# Mutating an antibody Fv against Tubby C 2

The target is Tubby C 2 from Staphylococcaceae: MRHYYWELDKRHNKRNVYITDEADNRIGEVKLSNEAGFDEKNSYTFTFKDNDTYFLGLKKRRFKDMNVARYRMIFRGEKFKLRERKIHNIMNFRVDGIINETLYVFKENATGVVEMIKNNTIIGRITDDEIVLNDNAERYEISVLIMMYFMFKLYKREDIPLKKYL

The starting Fv, with each chain numbered sequentially: VH: EVQLVESGGGLVQPGGSLRLSCAASGFTSGYRAFHWVRQAPGKGLEWVASIGTSGSTSSYADSVKGRFTISADTSKNTAYLQMNSLRAEDTAVYYCARLGAHDSDSGVSKFFLYWGQGTLVTVSS VL: DIQMTQSPSSLSASVGDRVTITCRASQSIGNYLAWYQQKPGSAPSLLIYSASSLLSGVPSRFSGSRSGTDFTLTISSLQPEDFATYYCQQRSLFTPFTFGQGTKVEIK

This is the structural model for those sequences.
Amino acid sequence: MRHYYWELDKRHNKRNVYITDEADNRIGEVKLSNEAGFDEKNSYTFTFKDNDTYFLGLKKRRFKDMNVARYRMIFRGEKFKLRERKIHNIMNFRVDGIINETLYVFKENATGVVEMIKNNTIIGRITDDEIVLNDNAERYEISVLIMMYFMFKLYKREDIPLKKYL
Amino acid sequence: EVQLVESGGGLVQPGGSLRLSCAASGFTSGYRAFHWVRQAPGKGLEWVASIGTSGSTSSYADSVKGRFTISADTSKNTAYLQMNSLRAEDTAVYYCARLGAHDSDSGVSKFFLYWGQGTLVTVSS
Amino acid sequence: DIQMTQSPSSLSASVGDRVTITCRASQSIGNYLAWYQQKPGSAPSLLIYSASSLLSGVPSRFSGSRSGTDFTLTISSLQPEDFATYYCQQRSLFTPFTFGQGTKVEIK
């Protein structure tokens, strides 16, 4: 498992959310993003150090029956749909989607940690303190877990300490 | 009190190998990585390599990729730099360095706060 | 890759002089810049981090500032212990650690 960390820069009146690895290297940056058809306050990009950019956005709600959150992951010209799943009598965060022909599930576990599940196998987890992924995680897997954490915080209707730096 | 101590420098012929060590003491939790920074005689500073204390994550400057290997021994709180296929331009003082504590609320966690005294590597016929 | 261009490469000054050293980044790096002092035979030591923040214990005659991609280290009244080589270093974005080539401050 590889560990990644949130890095905040609050001392110069500009706010940045970076992700660093265990060797103190910055691997990428989270930013808010405006795209047509998406909620402008809940849509994000993650940009790796070579400018490779990944988008995760919350679709704008249209009707009363849109009580299920819908998301879209966009990178390298391809779009992938993800959506909230409501399990009967369970009040926890769950988002499912197919990215590159593979099923991903993002769900809150019993301790309130968000897990990333690839084909029924846990491949990562994320909290306010750390981000943990399999050693061979793809860039889109790293980026979607990080950006999905903001969607989890929105679901919990919590103040997002990290978002105030965006 | 925190301390970084480098060792293993010396004279070596071109094409030869050396292994440098950096022993850390007095560092508490909140420190993640070891860094090697070198300085050729009369020249400036150049970052060389970094490794996380777990030993699983490393990075290298382009000038040393494929020739140098960085490693860490968590039980000894020590990092190593294996230098192979040495060239005259690798002649330098090699410093071990670390960033400020990660759990600090200051910006020093982004810059080299701690330095060893360096170990000299001379690559000459 | 981010290039750090430091000027001048050397200067001569007298005790009491105001000294200014400039570092330019090849692209925007925000405030992710540090200044180091290095005396002969010694390792570098951190003076200023995040462009303008003095490390605890650094004398107040040292100051740092930023204008765009231009960064300045100023010594308001040079002291005998300030004769050294000074390096800027960026910790921005995607190049992990890039140093300027250094500025040697010599006694006149």

All structures and binding effects here are computed and would need testing in the laboratory.

1. Where does the heavy S50G variant stand relative to its parent, the starting design? Behind it in predicted binding. Heavy Ser50, in CDR-H2, rests against target Ala23, whereas the glycine variant has no reliable pose. Losing the side chain may remove support for this target loop. The parent stays.

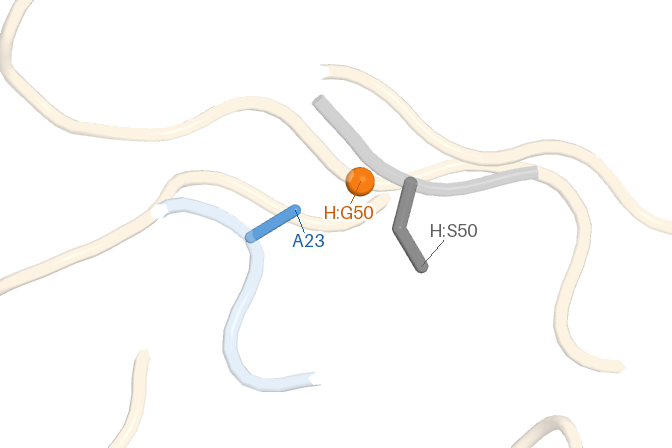
Heavy S50G beside target Ala23, with the old side chain gray, the new one orange and target residues blue. These views use one predicted model apiece and draw its polar contacts as dashes; the text counts only contacts that most of the models share.

2. Does predicted binding rise after light R91Y? Yes, it rises. Light Arg91, in CDR-L3, hydrogen-bonds to the backbone of target Asp24 but presses its positive charge against target Arg26. Tyrosine keeps only a backbone hydrogen bond to Arg26, and relief of the repulsion probably helps. The pose also shifts, letting heavy Lys110 hydrogen-bond to target Thr20 and the Asp24 backbone. This variant becomes the parent.

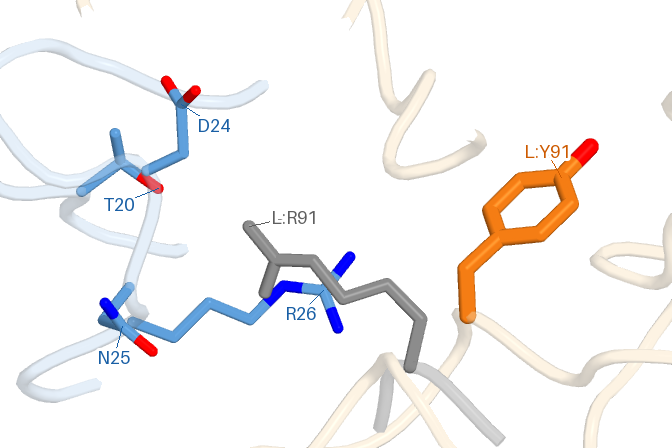
Light R91Y with target Thr20, Asp24, Asn25 and Arg26.

3. Does heavy D103N/G107D enhance binding? No, it is predicted to reduce it. In CDR-H3, position 103 has no stable contact before or after, while Asp107 forms a salt bridge with target Lys10 where glycine only grazed Glu7 and Leu8. However, the binder shifts, costing heavy Ala33 its packing on target Ala23 and Asp24, and heavy His35 its hydrogen bond to Asp24. Those losses may outweigh the new contacts. The parent is kept.

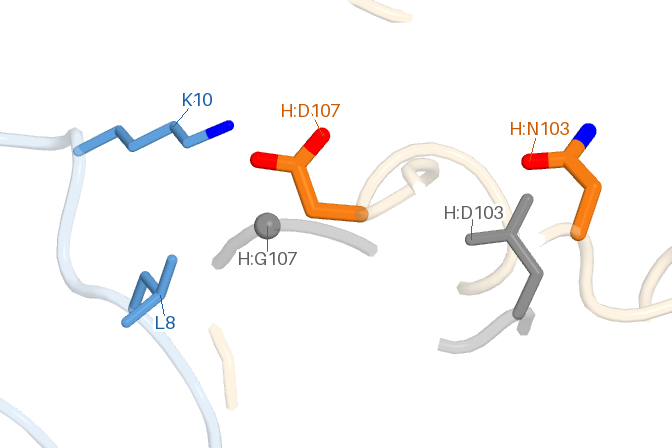
Heavy D103N/G107D with target Leu8 and Lys10.

4. Is there any binding benefit from light G30D/N31D? Yes, a predicted benefit. Neither original CDR-L1 residue contacts the target steadily. Now Asp30 forms a salt bridge with target Lys14, and Asp31 with both Arg11 and Lys14. Acidic side chains appear to suit this basic patch, though their separate contributions are unknown. Both mutations carry forward.

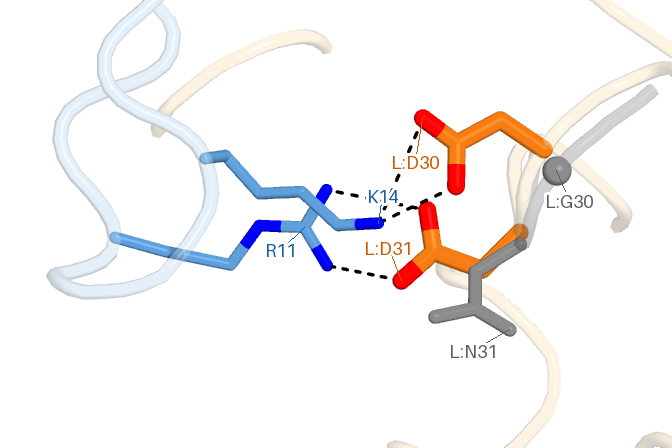
Light G30D/N31D with target Arg11 and Lys14, the old binder overlaid on the new pose.

5. With heavy D103N/light Y91A, would the binder hold the target more firmly? No, about as firmly as before in the model. Heavy position 103 again makes no lasting contact. Light Tyr91 only brushes target Arg26 in this parent, and alanine gives up that touch. The ring seems dispensable, suggesting that the earlier gain came from removing arginine. The parent is unchanged.

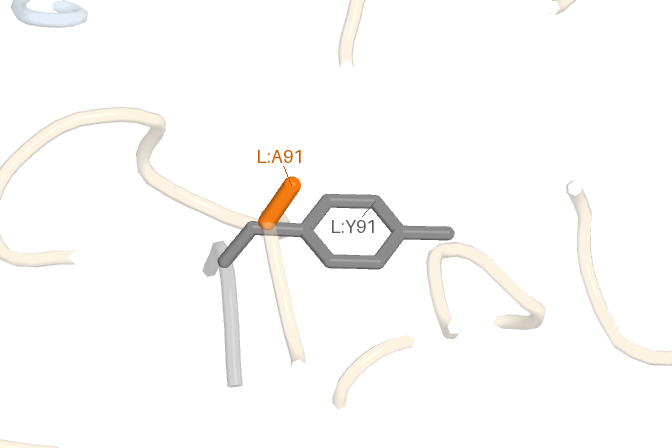
Light Y91A, with no target residue near enough to draw.

6. Where does heavy A33V/S50T with light D31E/L93Y stand against the parent? Far behind in predicted binding. In the parent, heavy Ala33 (CDR-H1) fits against target Ala23 and Asp24, and heavy Ser50 grazes Ala23. Light Asp31 pairs with target Arg11 and Lys14, while light Leu93 skims Tyr18 and Arg26. The variant has no dependable pose. Branched side chains may crowd the Ala23 loop, but any of the four mutations could be responsible. None is kept.

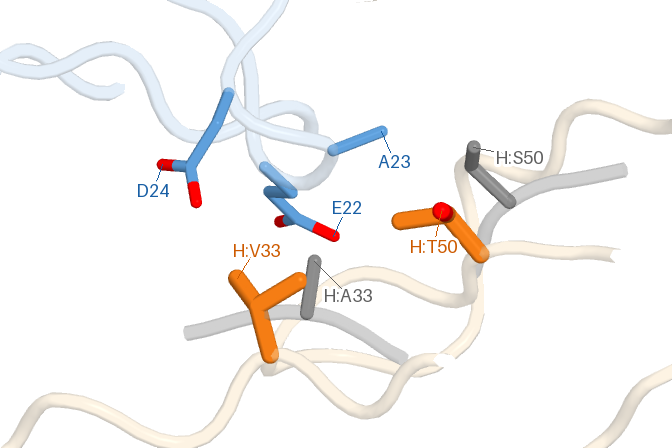
Heavy A33V/S50T with target Glu22, Ala23 and Asp24.

7. Does predicted binding rise after heavy S56F/S104L/S109F with light L93E? No, it falls sharply. Heavy Ser56 hydrogen-bonds to target Glu22, and the heavy Ser104 backbone to target Lys10. Their greasy replacements only brush the surface. Heavy Phe109 and light Glu93 lose the faint contacts of their predecessors. Trading hydrogen bonds for bulk that finds little to pack against likely contributes to the fall. The parent remains.

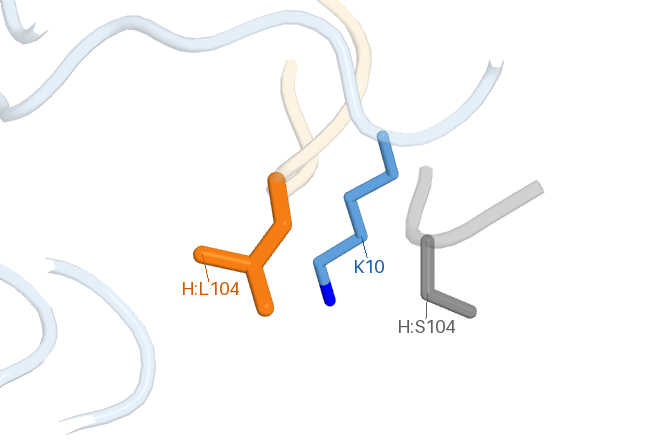
Heavy S104L with target Lys10, the old binder overlaid on the new pose.

8. Does heavy R32Q/D103N/S104T with light F94V enhance binding? No, the prediction is weaker binding. Heavy Gln32 loses arginine's packing on target Tyr5, light Val94 loses phenylalanine's packing on target Lys49, and heavy Thr104 loses the backbone hydrogen bond to target Lys10. Heavy Asn103 newly hydrogen-bonds to target Trp6, Leu8 and Lys10, but apparently cannot compensate. The variant is dropped.

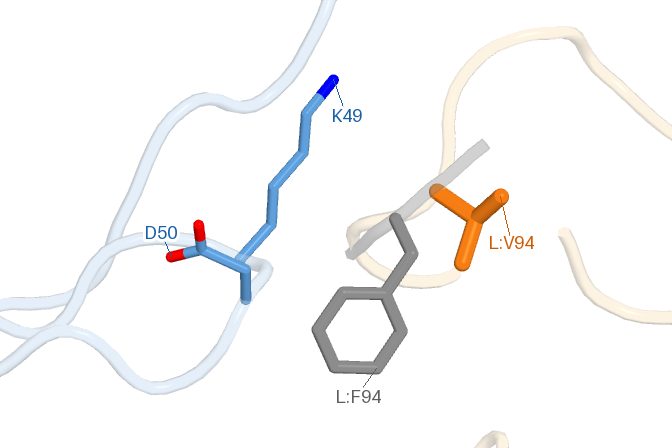
Light F94V with target Lys49 and Asp50.

9. Is there any binding benefit from light S50Q? Neither benefit nor harm is predicted. Light Ser50, in CDR-L2, just reaches target Arg11, and the longer glutamine lies against it. That contact brings no hydrogen bond or charge pairing, which may be why it adds so little. Serine stays.

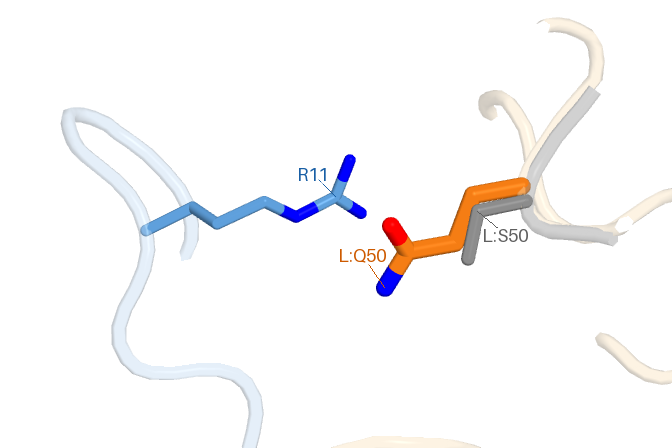
Light S50Q with target Arg11, the old binder overlaid on the new pose.

10. With heavy K110N/light Y32E, would the binder hold on more firmly? No, far less firmly in the model. Heavy Lys110 forms a salt bridge with target Glu7, hydrogen-bonds to Thr20 and the Asp24 backbone, and packs against Asp24 and Arg26. Light Tyr32 hydrogen-bonds to target Asp9. No trustworthy pose emerges for the variant. Removing a positive charge and adding a negative one plausibly suits this acidic surface poorly. The parent is retained.

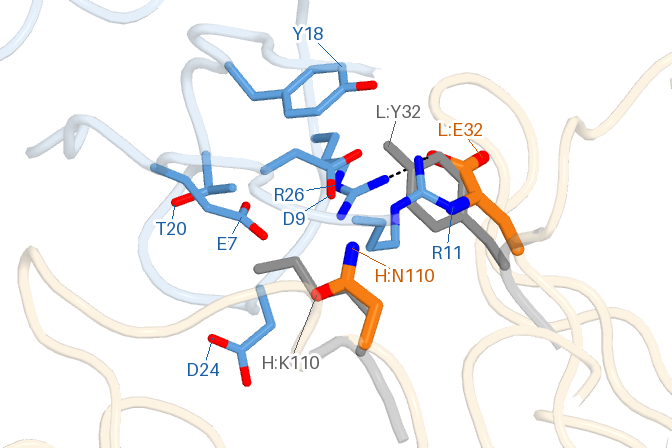
Heavy K110N and light Y32E with target Glu7, Asp9, Arg11, Tyr18, Thr20, Asp24 and Arg26.

11. Where does heavy I51T/S58I/L99F with light F94T stand against the parent? Far behind, by prediction. Heavy Ile51 and Ser58 lightly touch target Ala23, heavy Leu99 sits against target Asp24, and light Phe94 against target Lys49. The variant's pose is too uncertain to read. Disturbing the fit around Ala23 and Asp24 could matter, as could losing the light-chain ring. Nothing carries forward.

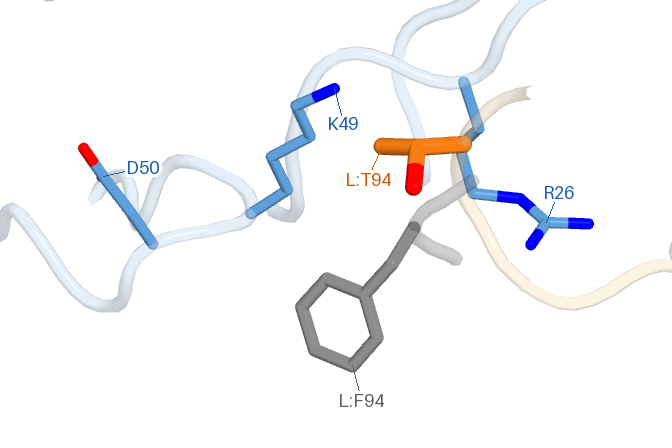
Light F94T with target Arg26, Lys49 and Asp50, the variant overlaid on the parent's pose.

12. Does predicted binding rise after heavy A101P/H102R/D103N/G107D? Yes, it rises. In the parent, CDR-H3 positions 101 to 103 make no steady contact. Now Arg102 packs against target Tyr5 and forms salt bridges with Glu7 and Asp24, which heavy Arg32 also engages. Asn103 hydrogen-bonds to the backbone of target Trp6 and Leu8, and through its own backbone to Lys10. Pro101 makes no stable contact, and Asp107 sits uncomfortably near target Asp9, where glycine only grazed the surface. Because D103N/G107D fared worse in an earlier parent, Arg102 is a plausible contributor, although no variant isolates it. This becomes the parent.

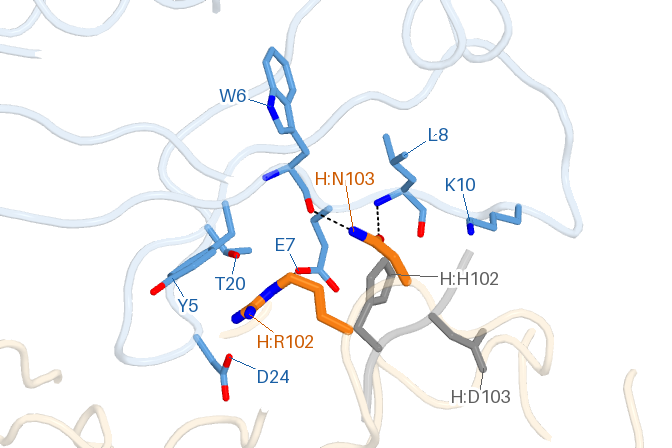
Heavy H102R/D103N with target Tyr5, Trp6, Glu7, Leu8, Lys10, Thr20 and Asp24.

13. Does heavy R32L/light F94L enhance binding? No, it lowers predicted binding. Heavy Leu32 packs against target Tyr5 but cannot replace arginine's salt bridges to Glu7 and Asp24. Light Phe94 covers target Glu7, Thr20, Asp24, Asn25 and Arg26 in this parent, while leucine rests only on Lys49. Both the lost charge and the smaller footprint may count. The parent stays.

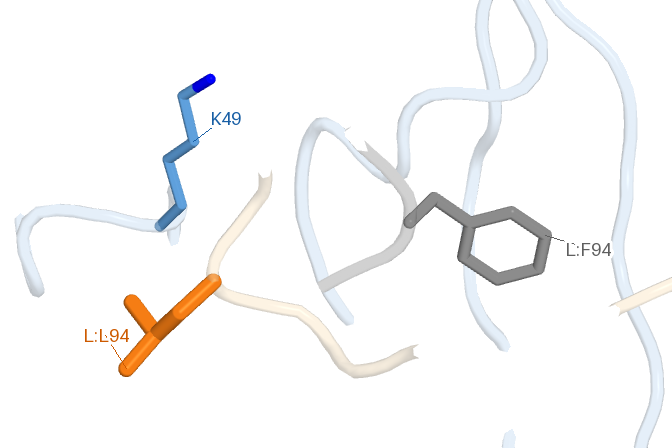
Light F94L with target Lys49, the old binder overlaid on the new pose.

14. Is there any binding benefit from heavy R32Y/S50L/S54N/D105N? None, as the set is a large predicted liability. In the parent, heavy Arg32 pairs with target Glu7 and Asp24, and heavy Asp105 with target Lys10. Heavy Ser50 hydrogen-bonds to the target Ala23 backbone, and heavy Ser54 to target Glu22. The variant yields no reliable pose, perhaps because it removes charge pairs while enlarging two small residues at the interface. It is discarded.

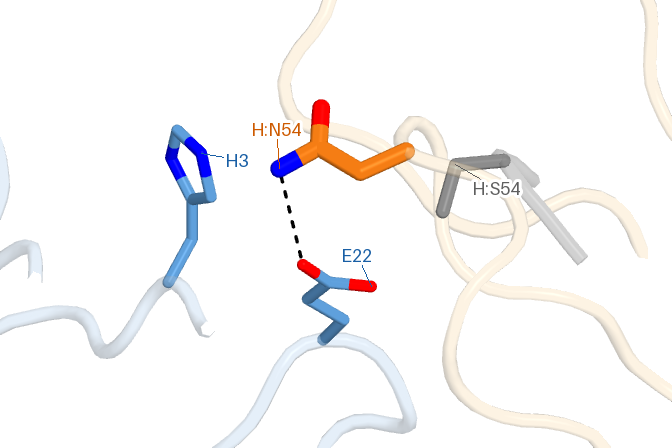
Heavy S54N with target His3 and Glu22.

The best design overall is variant 12, predicted to bind far better than the start and with a confidently modelled interface. It carries light G30D/N31D/R91Y and heavy A101P/H102R/D103N/G107D.

Its sequence is: VH: EVQLVESGGGLVQPGGSLRLSCAASGFTSGYRAFHWVRQAPGKGLEWVASIGTSGSTSSYADSVKGRFTISADTSKNTAYLQMNSLRAEDTAVYYCARLGPRNSDSDVSKFFLYWGQGTLVTVSS VL: DIQMTQSPSSLSASVGDRVTITCRASQSIDDYLAWYQQKPGSAPSLLIYSASSLLSGVPSRFSGSRSGTDFTLTISSLQPEDFATYYCQQYSLFTPFTFGQGTKVEIK

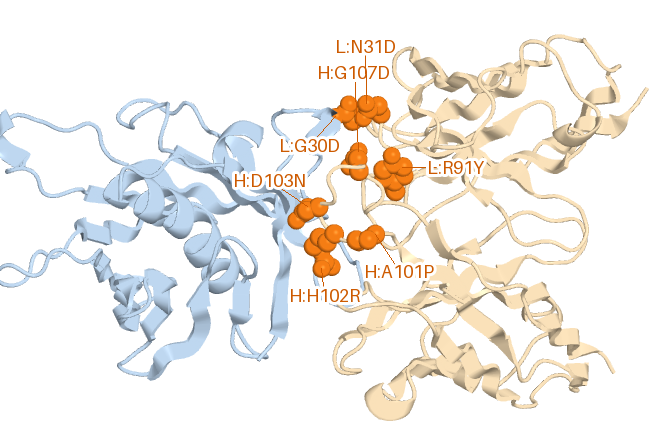
The final complex, with the target pale blue, the binder pale orange and side chains that differ from the start as orange spheres.

The predictions favor a close fit around the target loop from Asp21 to Arg26. Heavy Ala33 and Ser50 supply small side chains, heavy Ser54 and Ser56 hydrogen-bond to target Glu22, and heavy His35 and Leu99 hold target Asp24. Light Phe94 adds a broad aromatic contact, and heavy Asn103 bonds to the nearby target backbone at Trp6 and Leu8.

They also favor matched charges: arginines at heavy 32 and 102 for target Glu7 and Asp24, and aspartates at heavy 105 and light 30 and 31 for the basic stretch of target Lys10, Arg11 and Lys14. Of that light-chain pair, only Asp31 keeps a salt bridge in the final model.

The predictions argue against arginine at light 91, beside target Arg26, and against glycine at heavy 50. With less certainty, since these mutations came in groups, they disfavor added bulk around target Glu22 to Asp24, a smaller residue at light 94, and replacing heavy Arg32, heavy Lys110 or light Tyr32.